# Editing a nanobody against a Clostridium perfringens head-tail connector protein

The starting design is a 113-residue nanobody set against a head-tail connector protein from Clostridium perfringens, or possibly one domain of it. All structures and outcomes here are computed predictions, untested by experiment.

Target: MKINEVDINYLKQYLIIDEDDDDTLLSIILEAGKAYIENFTGQNFSYLNSKPDITIALLSLCTDLYENREFTVKDNNTNKIVNTILNMHKIDNLG

Starting nanobody: DVQLVESGGGLVQPGGSLRLSCAASESLIIDYPMAWYRQGPGEQRELVAVILPDGTPAYADSVKGRFTISRDNAKNMVYLLMSNLRPEDTAVYYCNRLNGRPWGQGTQVTVSS

Co-folded model of the target and the binder:
Amino acid sequence: MKINEVDINYLKQYLIIDEDDDDTLLSIILEAGKAYIENFTGQNFSYLNSKPDITIALLSLCTDLYENREFTVKDNNTNKIVNTILNMHKIDNLG
Amino acid sequence: DVQLVESGGGLVQPGGSLRLSCAASESLIIDYPMAWYRQGPGEQRELVAVILPDGTPAYADSVKGRFTISRDNAKNMVYLLMSNLRPEDTAVYYCNRLNGRPWGQGTQVTVSS
């Protein structure tokens, strides 16, 4: 699954959402997650779209934002998983 | 309870600009996604923009390219710079944590030709 294949319909299935009330929230969460990953890693979309673990990081981040209403740098297992994956792809770490 | 105070609203002509401000009590906003919402006449409250703790923003399609959300964590402030305003942007604007409660009083923005 590539990050360009994650739209709000896929995200709704992933989060087990069967209503449309949160569509705007989900769209914004998905945009924020993608932008965060680009900003964190410094990688372009083509690179990120080719990495399956980046898709896992995106889904984990969107889940945290939607279900917990938080995205903090404090001790959160979702944030630790996301940070681990993103650090593996960060340009400075590759360089 | 986190208190949020919105300000900066007003009456503007189409194509005009406004900068909304959100003052929050304490440093609680530093580690949390913050958001602007709006509620137009006869409408439900809708999410307009989000800003993550690191400053990464995201926007609803209706305001993309016209609105800019930002935060100043040192001052416990969140901002919404609105440009190229249209009559459909008329609403009461609210600041909060993403999906947070309770709501503040909001600040009225009216775009009228």
């Amino acid at each position: 699954m590539k990050i360009n294949e994650v739209d709000i319909n896929y995200l709704k299935q992933y989060l087990i959402i069967d209503e449309d009330d949160d569509d705007t929230l989900l769209s914004i969460i998905l945009e924020a997650g993608k932008a965060y990953i680009e900003n964190f890693t410094g990688q372009n979309f083509s690179y990120l779209n080719s990495k399956p673990d980046i898709t896992i990081a995106l889904l984990s981040l969107c889940t945290d934002l939607y279900e917990n209403r938080e995205f903090t740098v404090k001790d959160n297992n979702t944030n630790k998983i996301v940070n681990t994956i993103l650090n593996m792809h960060k340009i400075d770490n590759l360089g | 309870d986190v208190q949020l105070v919105e300000s900066g609203g007003g009456l503007v002509q189409p194509g005009g600009s406004l900068r909304l401000s959100c003052a929050a009590s304490e440093s609680l906003i530093i580690d949390y996604p913050m958001a602007w919402y709006r509620q137009g006449p006869g409408e439900q409250r809708e999410l307009v923009a989000v800003i993550l703790p690191d400053g990464t923003p995201a926007y609803a399609d209706s305001v993309k390219g016209r609105f800019t959300i930002s935060r100043d964590n040192a001052k416990n402030m969140v901002y919404l710079l609105m440009s190229n305003l249209r009559p459909e942007d008329t609403a009461v604007y609210y600041c909060n944590r993403l999906n947070g409660r309770p709501w503040g009083q909001g600040t009225q923005v009216t775009v009228s030709s």

Numbering is sequential along each chain, with no antibody scheme applied.

The nanobody's framework residue L47 and CDR2 residues V50, L52, D54, T56 and A58 lie along a helical face of the target running from L25 to N39. Framework K64 forms a salt bridge with target E31. CDR1 and CDR3 reach the target's stretch from R69 to K74. Each trial edits the incumbent, the best design so far, and is compared with it.

## Trial 1: D54Y/P57L/Y59F

In CDR2, D54 rests on target Y36, P57 has no consistent partner, and Y59 grazes target I28 and E31. The predicted consequence of D54Y/P57L/Y59F is much worse binding. No reliable pose emerges, so contacts cannot explain the loss, though replacing the rigid proline may loosen the loop.

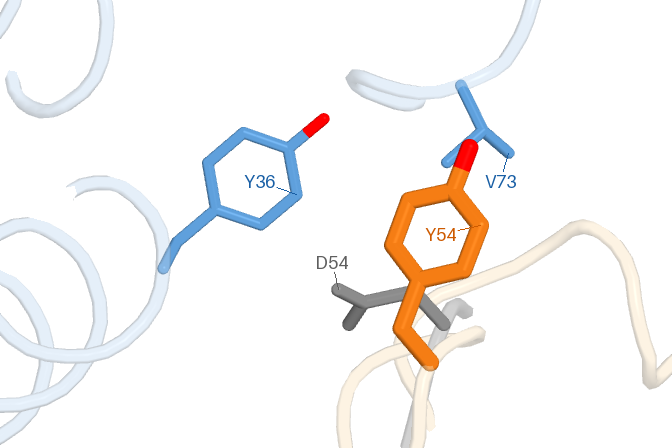
D54Y beside target Y36 and V73, with the old side chain in gray, the new one in orange and target residues in blue. Only one of the repeated predictions is pictured each time, with dashes for its possible hydrogen bonds; the text counts only contacts that most of the models share.

## Trial 2: P33A/D54E/L98H

P33 in CDR1 brushes target L65, D54 lies on target Y36, and L98 in CDR3 meets target L25. Modelling these edits suggests far poorer binding. The variant has no dependable placement. Polar histidine may be a poor substitute in a leucine-to-leucine contact, but either accompanying edit could be responsible.

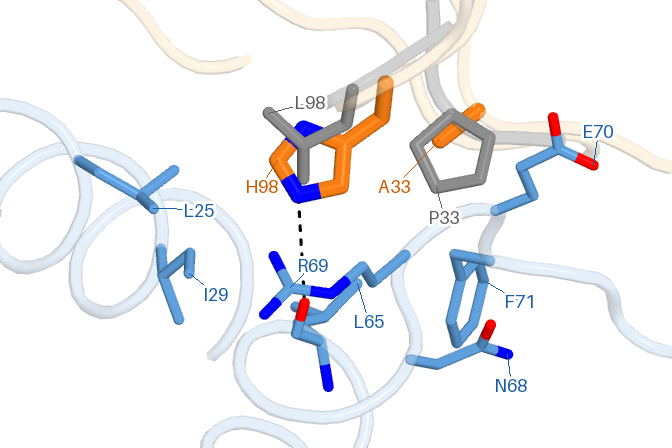
L98H and P33A with target residues including L25, L65 and F71.

## Trial 3: P33Y/N99D

P33 only just reaches target L65, while N99 in CDR3 leans on target R69. This variant's predicted affinity drops sharply, and its pose is uncertain. Aspartate might seem a good partner for arginine, but target E70 is next door and could repel it. Tyrosine may also be too large to replace the proline.

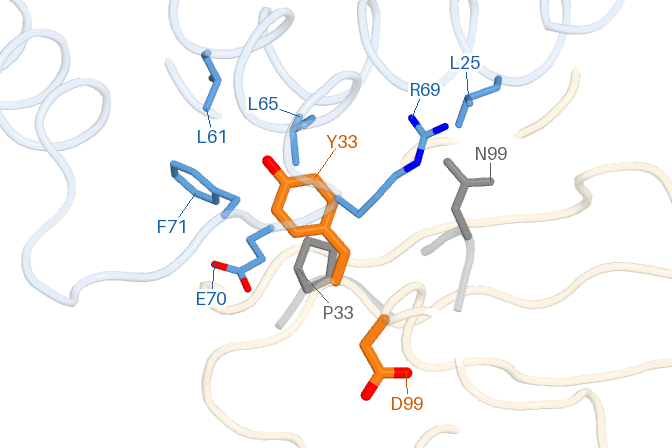
P33Y and N99D laid onto the earlier design's pose, with target L65, R69 and E70 among the residues drawn.

## Trial 4: P53L/T56R/A58H

In CDR2, P53 has no lasting contact. T56 sits against target A35 and Y36 and hydrogen-bonds to N39, while A58 nestles against target I28, E31 and A32. Think of this set as a large downgrade to predicted binding. No convincing complex forms. Two small residues facing the helix become bulky, so crowding is a plausible cause.

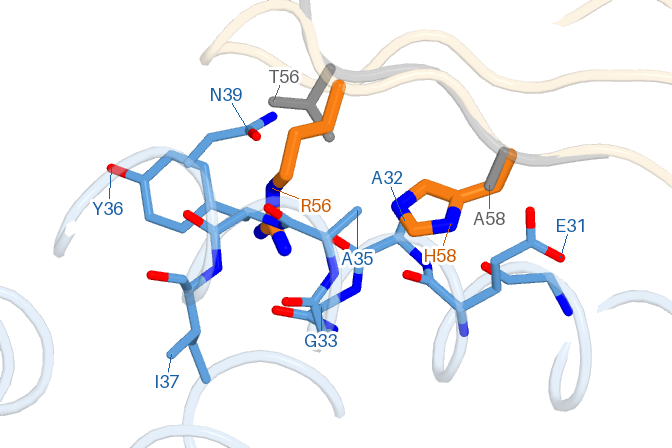
A58H and T56R laid onto the earlier design's pose, along the target helix from I28 to N39.

## Trial 5: Y32H/N99K

Y32 in CDR1 rests on target T72, and N99 on target R69. With Y32H/N99K, binding is predicted to improve, and the variant becomes the incumbent. H32 hydrogen-bonds to target E70, while K99 stays against R69 and adds a salt bridge to E70. Lysine is long enough to lie along one residue and offer its charge to the next. Engaging the glutamate probably explains the gain, though neither edit can take sole credit.

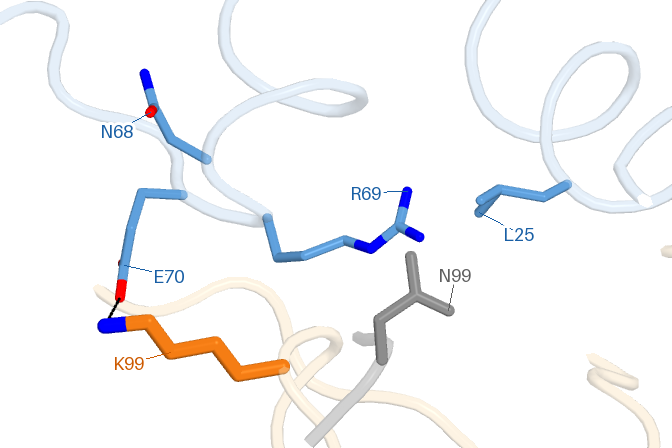
N99K with target L25, N68, R69 and E70.

## Trial 6: V50N/Y59Q

V50 in CDR2 presses on target I28, and Y59 lightly touches target I28 and E31. The computation points to much weaker binding, with no trustworthy pose. Asparagine at 50 would put a polar amide against a hydrocarbon side chain that cannot hydrogen-bond to it. That is a likely cost, although Y59Q may contribute.

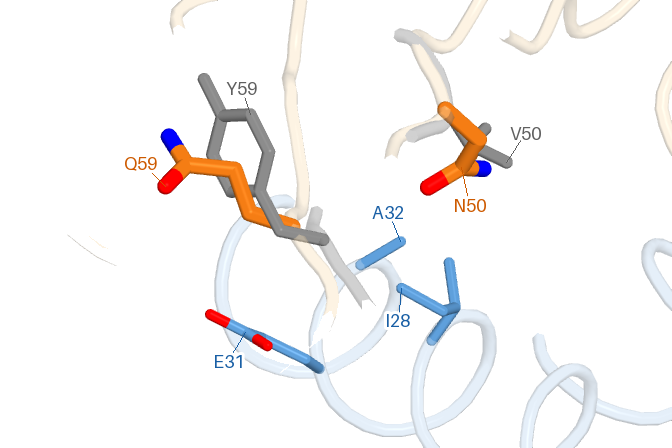
V50N and Y59Q with target I28, E31 and A32.

## Trial 7: T56S/K99N

T56 contacts target A35, Y36 and N39, and K99 lies on target R69 while pairing with E70. Predicted affinity falls steeply. S56 keeps the threonine's contacts, hydrogen bond included. N99 touches target L25 and R69 but has no salt bridge, and the binder's P33 loses the packing it has on target L65 in the incumbent. The missing lysine is the more likely cause.

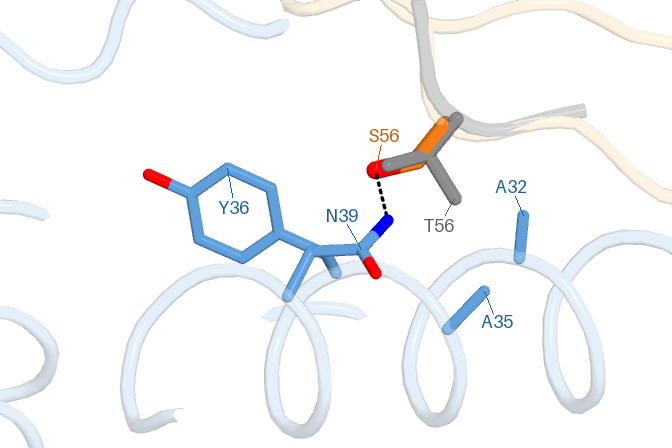
T56S with target A32, A35, Y36 and N39.

## Trial 8: D54W/K99S

D54 lies against target Y36, and K99 engages target R69 and E70. This pair amounts to a major downgrade in modelled binding. W54 spreads over target Y36, F71 and V73, but S99 retains only R69, and the binder's P33 again comes off target L65. The wider aromatic contact does not rescue the variant. As in trial 7, the drop accompanies loss of the salt bridge, which may help anchor this side of the interface.

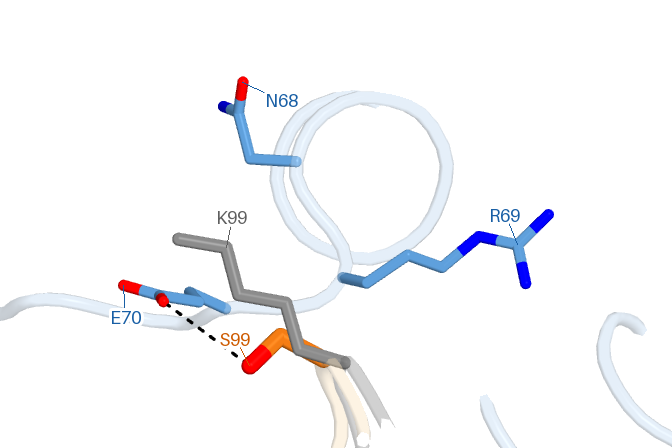
K99S with target N68, R69 and E70.

## Trial 9: T56S/A58G/Y59K

T56 meets target A35, Y36 and N39, A58 sits on target I28, E31 and A32, and Y59 skims target I28 and E31. The predicted result is improved binding, and these edits join Y32H/N99K in the incumbent. S56 keeps the old contacts and adds a hydrogen bond to the backbone of target Y36. G58 and K59 touch the helix only lightly.

Trimming a methyl group from both 56 and 58 may let CDR2 settle closer, and lysine may suit the nearby acidic target E31. The backbone bond is absent with S56 in trial 7, so it seems to depend on the surrounding residues.

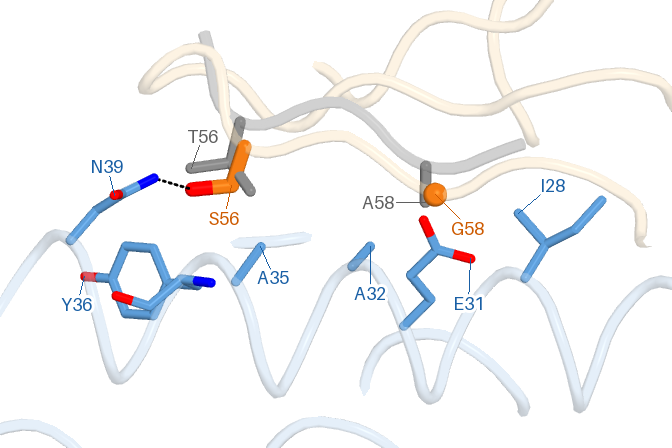
T56S and A58G against target I28, E31, A32, A35, Y36 and N39.

## Trial 10: L28S/D31N/R101E

The binder's L28 in CDR1 and R101 in CDR3 have no regular partners, and its D31 now just grazes target V73. Modelling suggests essentially unchanged binding, so the incumbent stays. N31 brushes target F71, while S28 and E101 remain clear. The starting salt bridge from binder D31 to target K74 is already absent in the incumbent, so removing the acid probably costs little.

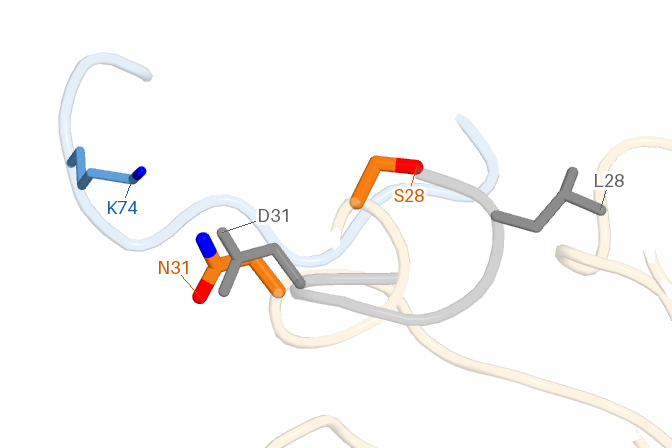
D31N and L28S with target K74.

## Trial 11: L52H/D54R/S56H

L52 fits among target A32, Y36, L65 and F71. D54 rests on target Y36, and S56 hydrogen-bonds to that residue's backbone and to target N39. Expected affinity decreases greatly, and the variant cannot be placed with confidence. Histidine probably suits neither the hydrophobic hollow around 52 nor the close fit at 56, though the effects cannot be separated from D54R.

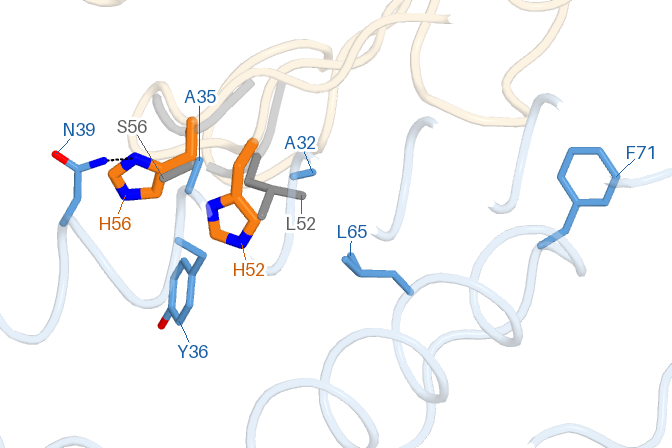
S56H and L52H with target A32, A35, Y36, N39, L65 and F71.

## Trial 12: S56R/K99G

S56 bonds to target Y36 and N39, and K99 lies across target R69 and E70. Think of these edits as a severe downgrade to predicted binding. No credible pose remains. Either could suffice: arginine again puts bulk against the helix, and glycine has no side chain to reach the glutamate.

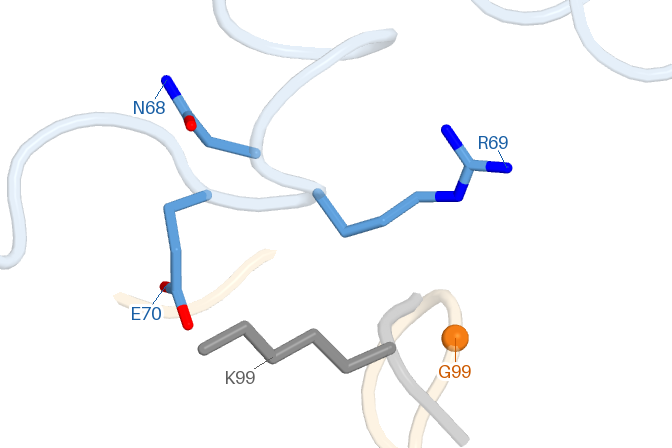
K99G laid onto the earlier design's pose, with target N68, R69 and E70.

## Trial 13: L28S/D31N

The binder's L28 has no stable contact, and its D31 skims target V73. With this pair, predicted binding holds about level, and the incumbent is kept. S28 stays clear and N31 grazes target F71. This is trial 10 without R101E, so the matching outcome suggests that the charge at 101 matters little.

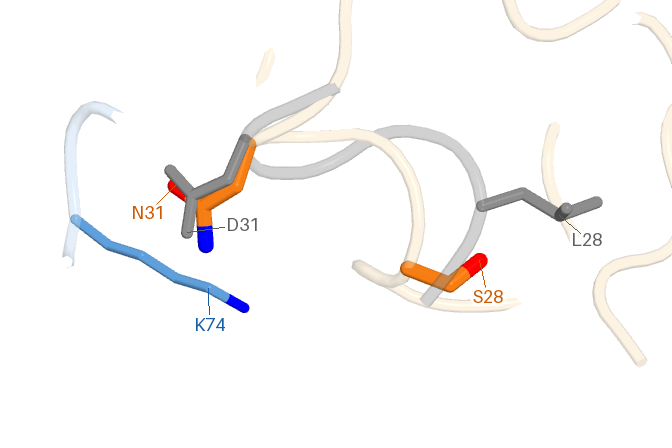
The D31N and L28S pair, shown with target K74.

## Trial 14: D54V/P57L/G58V

D54 sits on target Y36, P57 now brushes target E31, A32 and A35, and G58 lightly meets target I28, E31 and A32. The model suggests far poorer binding and offers no firm pose. Branched valine at 58 may push CDR2 off the helix. As in trial 1, D54 and P57 are also replaced together, so blame cannot be assigned.

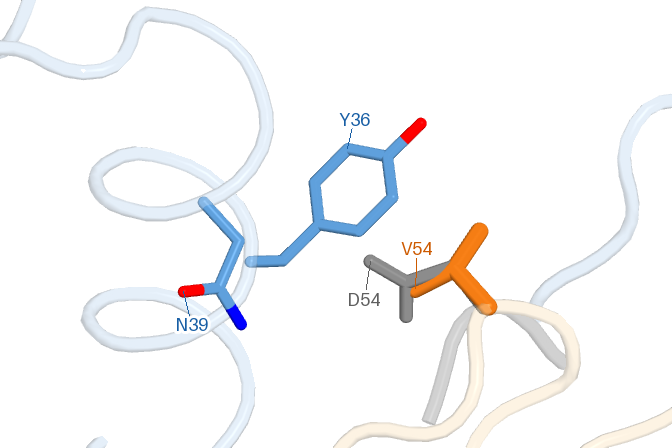
D54V with target Y36 and N39.

## Trial 15: I30S/R101E

Neither I30 in CDR1 nor R101 in CDR3 holds a contact with the target. Predicted affinity is roughly maintained, and the edits are not carried forward. S30 and E101 also stay off the interface, which probably explains why a lost hydrophobic group and a reversed charge make so little difference.

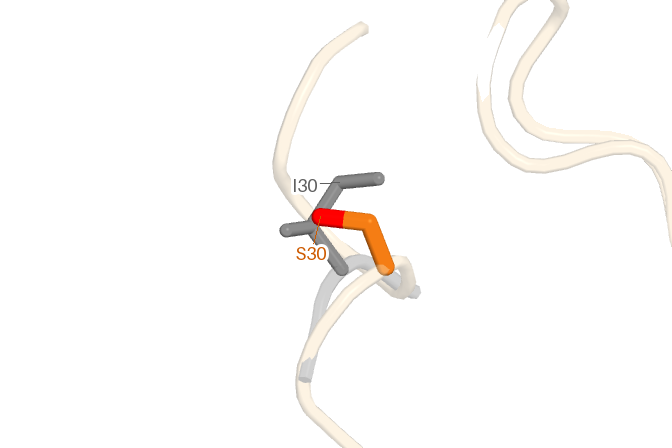
I30S, with no target residue close enough to draw.

## Trial 16: D31T/K59R

The binder's D31 grazes target V73, and K59 grazes target I28 and E31. These edits are about neutral for modelled binding, so the incumbent stands. T31 brushes target F71 and T72, while R59 gains a salt bridge and a backbone hydrogen bond with target E31. The contacts do not explain why this brings no gain, though the binder's K64 already pairs with that glutamate.

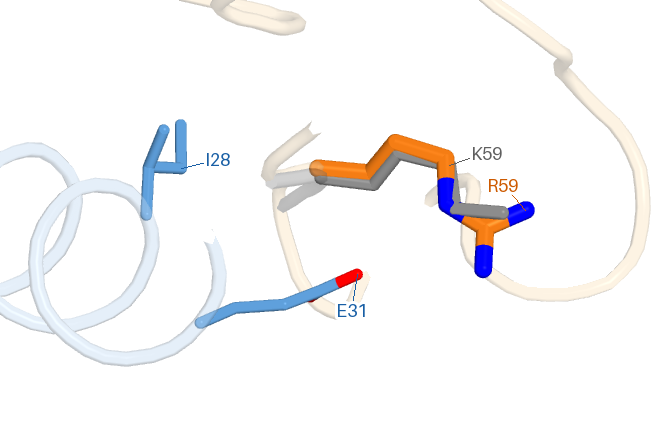
K59R with target I28 and E31.

## The final design

The best design is the trial 9 variant, carrying Y32H/T56S/A58G/Y59K/N99K. It is predicted to bind far better than the start, with moderate confidence in the modelled interface.

Final nanobody: DVQLVESGGGLVQPGGSLRLSCAASESLIIDHPMAWYRQGPGEQRELVAVILPDGSPGKADSVKGRFTISRDNAKNMVYLLMSNLRPEDTAVYYCNRLKGRPWGQGTQVTVSS

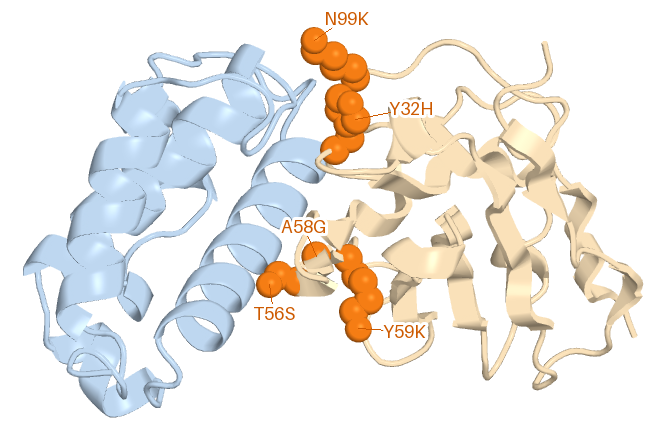
The whole final complex, with the target in pale blue, the binder in pale orange and side chains that differ from the start as orange spheres.

## What this target wants from a binder

Along the helical face, the predictions favor hydrophobic side chains: binder L47 and V50 over target I28, and binder L52 among target A32, Y36, L65 and F71. They favor small residues where CDR2 runs closest, with serine at 56 bonding to target Y36 and N39, and glycine at 58. Binder D54 rests on target Y36, and K64 pairs with target E31.

At the target's loop, they favor partners for E70: a long, positive lysine at binder 99 and a hydrogen-bonding histidine at 32. Binder L98 lies on target R69, while P33 and P53 rest against target F71. Binder positions 28, 30, 31 and 101 tolerate the substitutions tried, and 59 accepts lysine or arginine.

The predictions argue against bulk at 56 or 58, polar residues at 50 or 52, and giving up K99. Replacing D54 or the prolines at 33, 53 and 57 also looks risky. Each of these warnings comes from combined edits, so it is an inference about the individual position.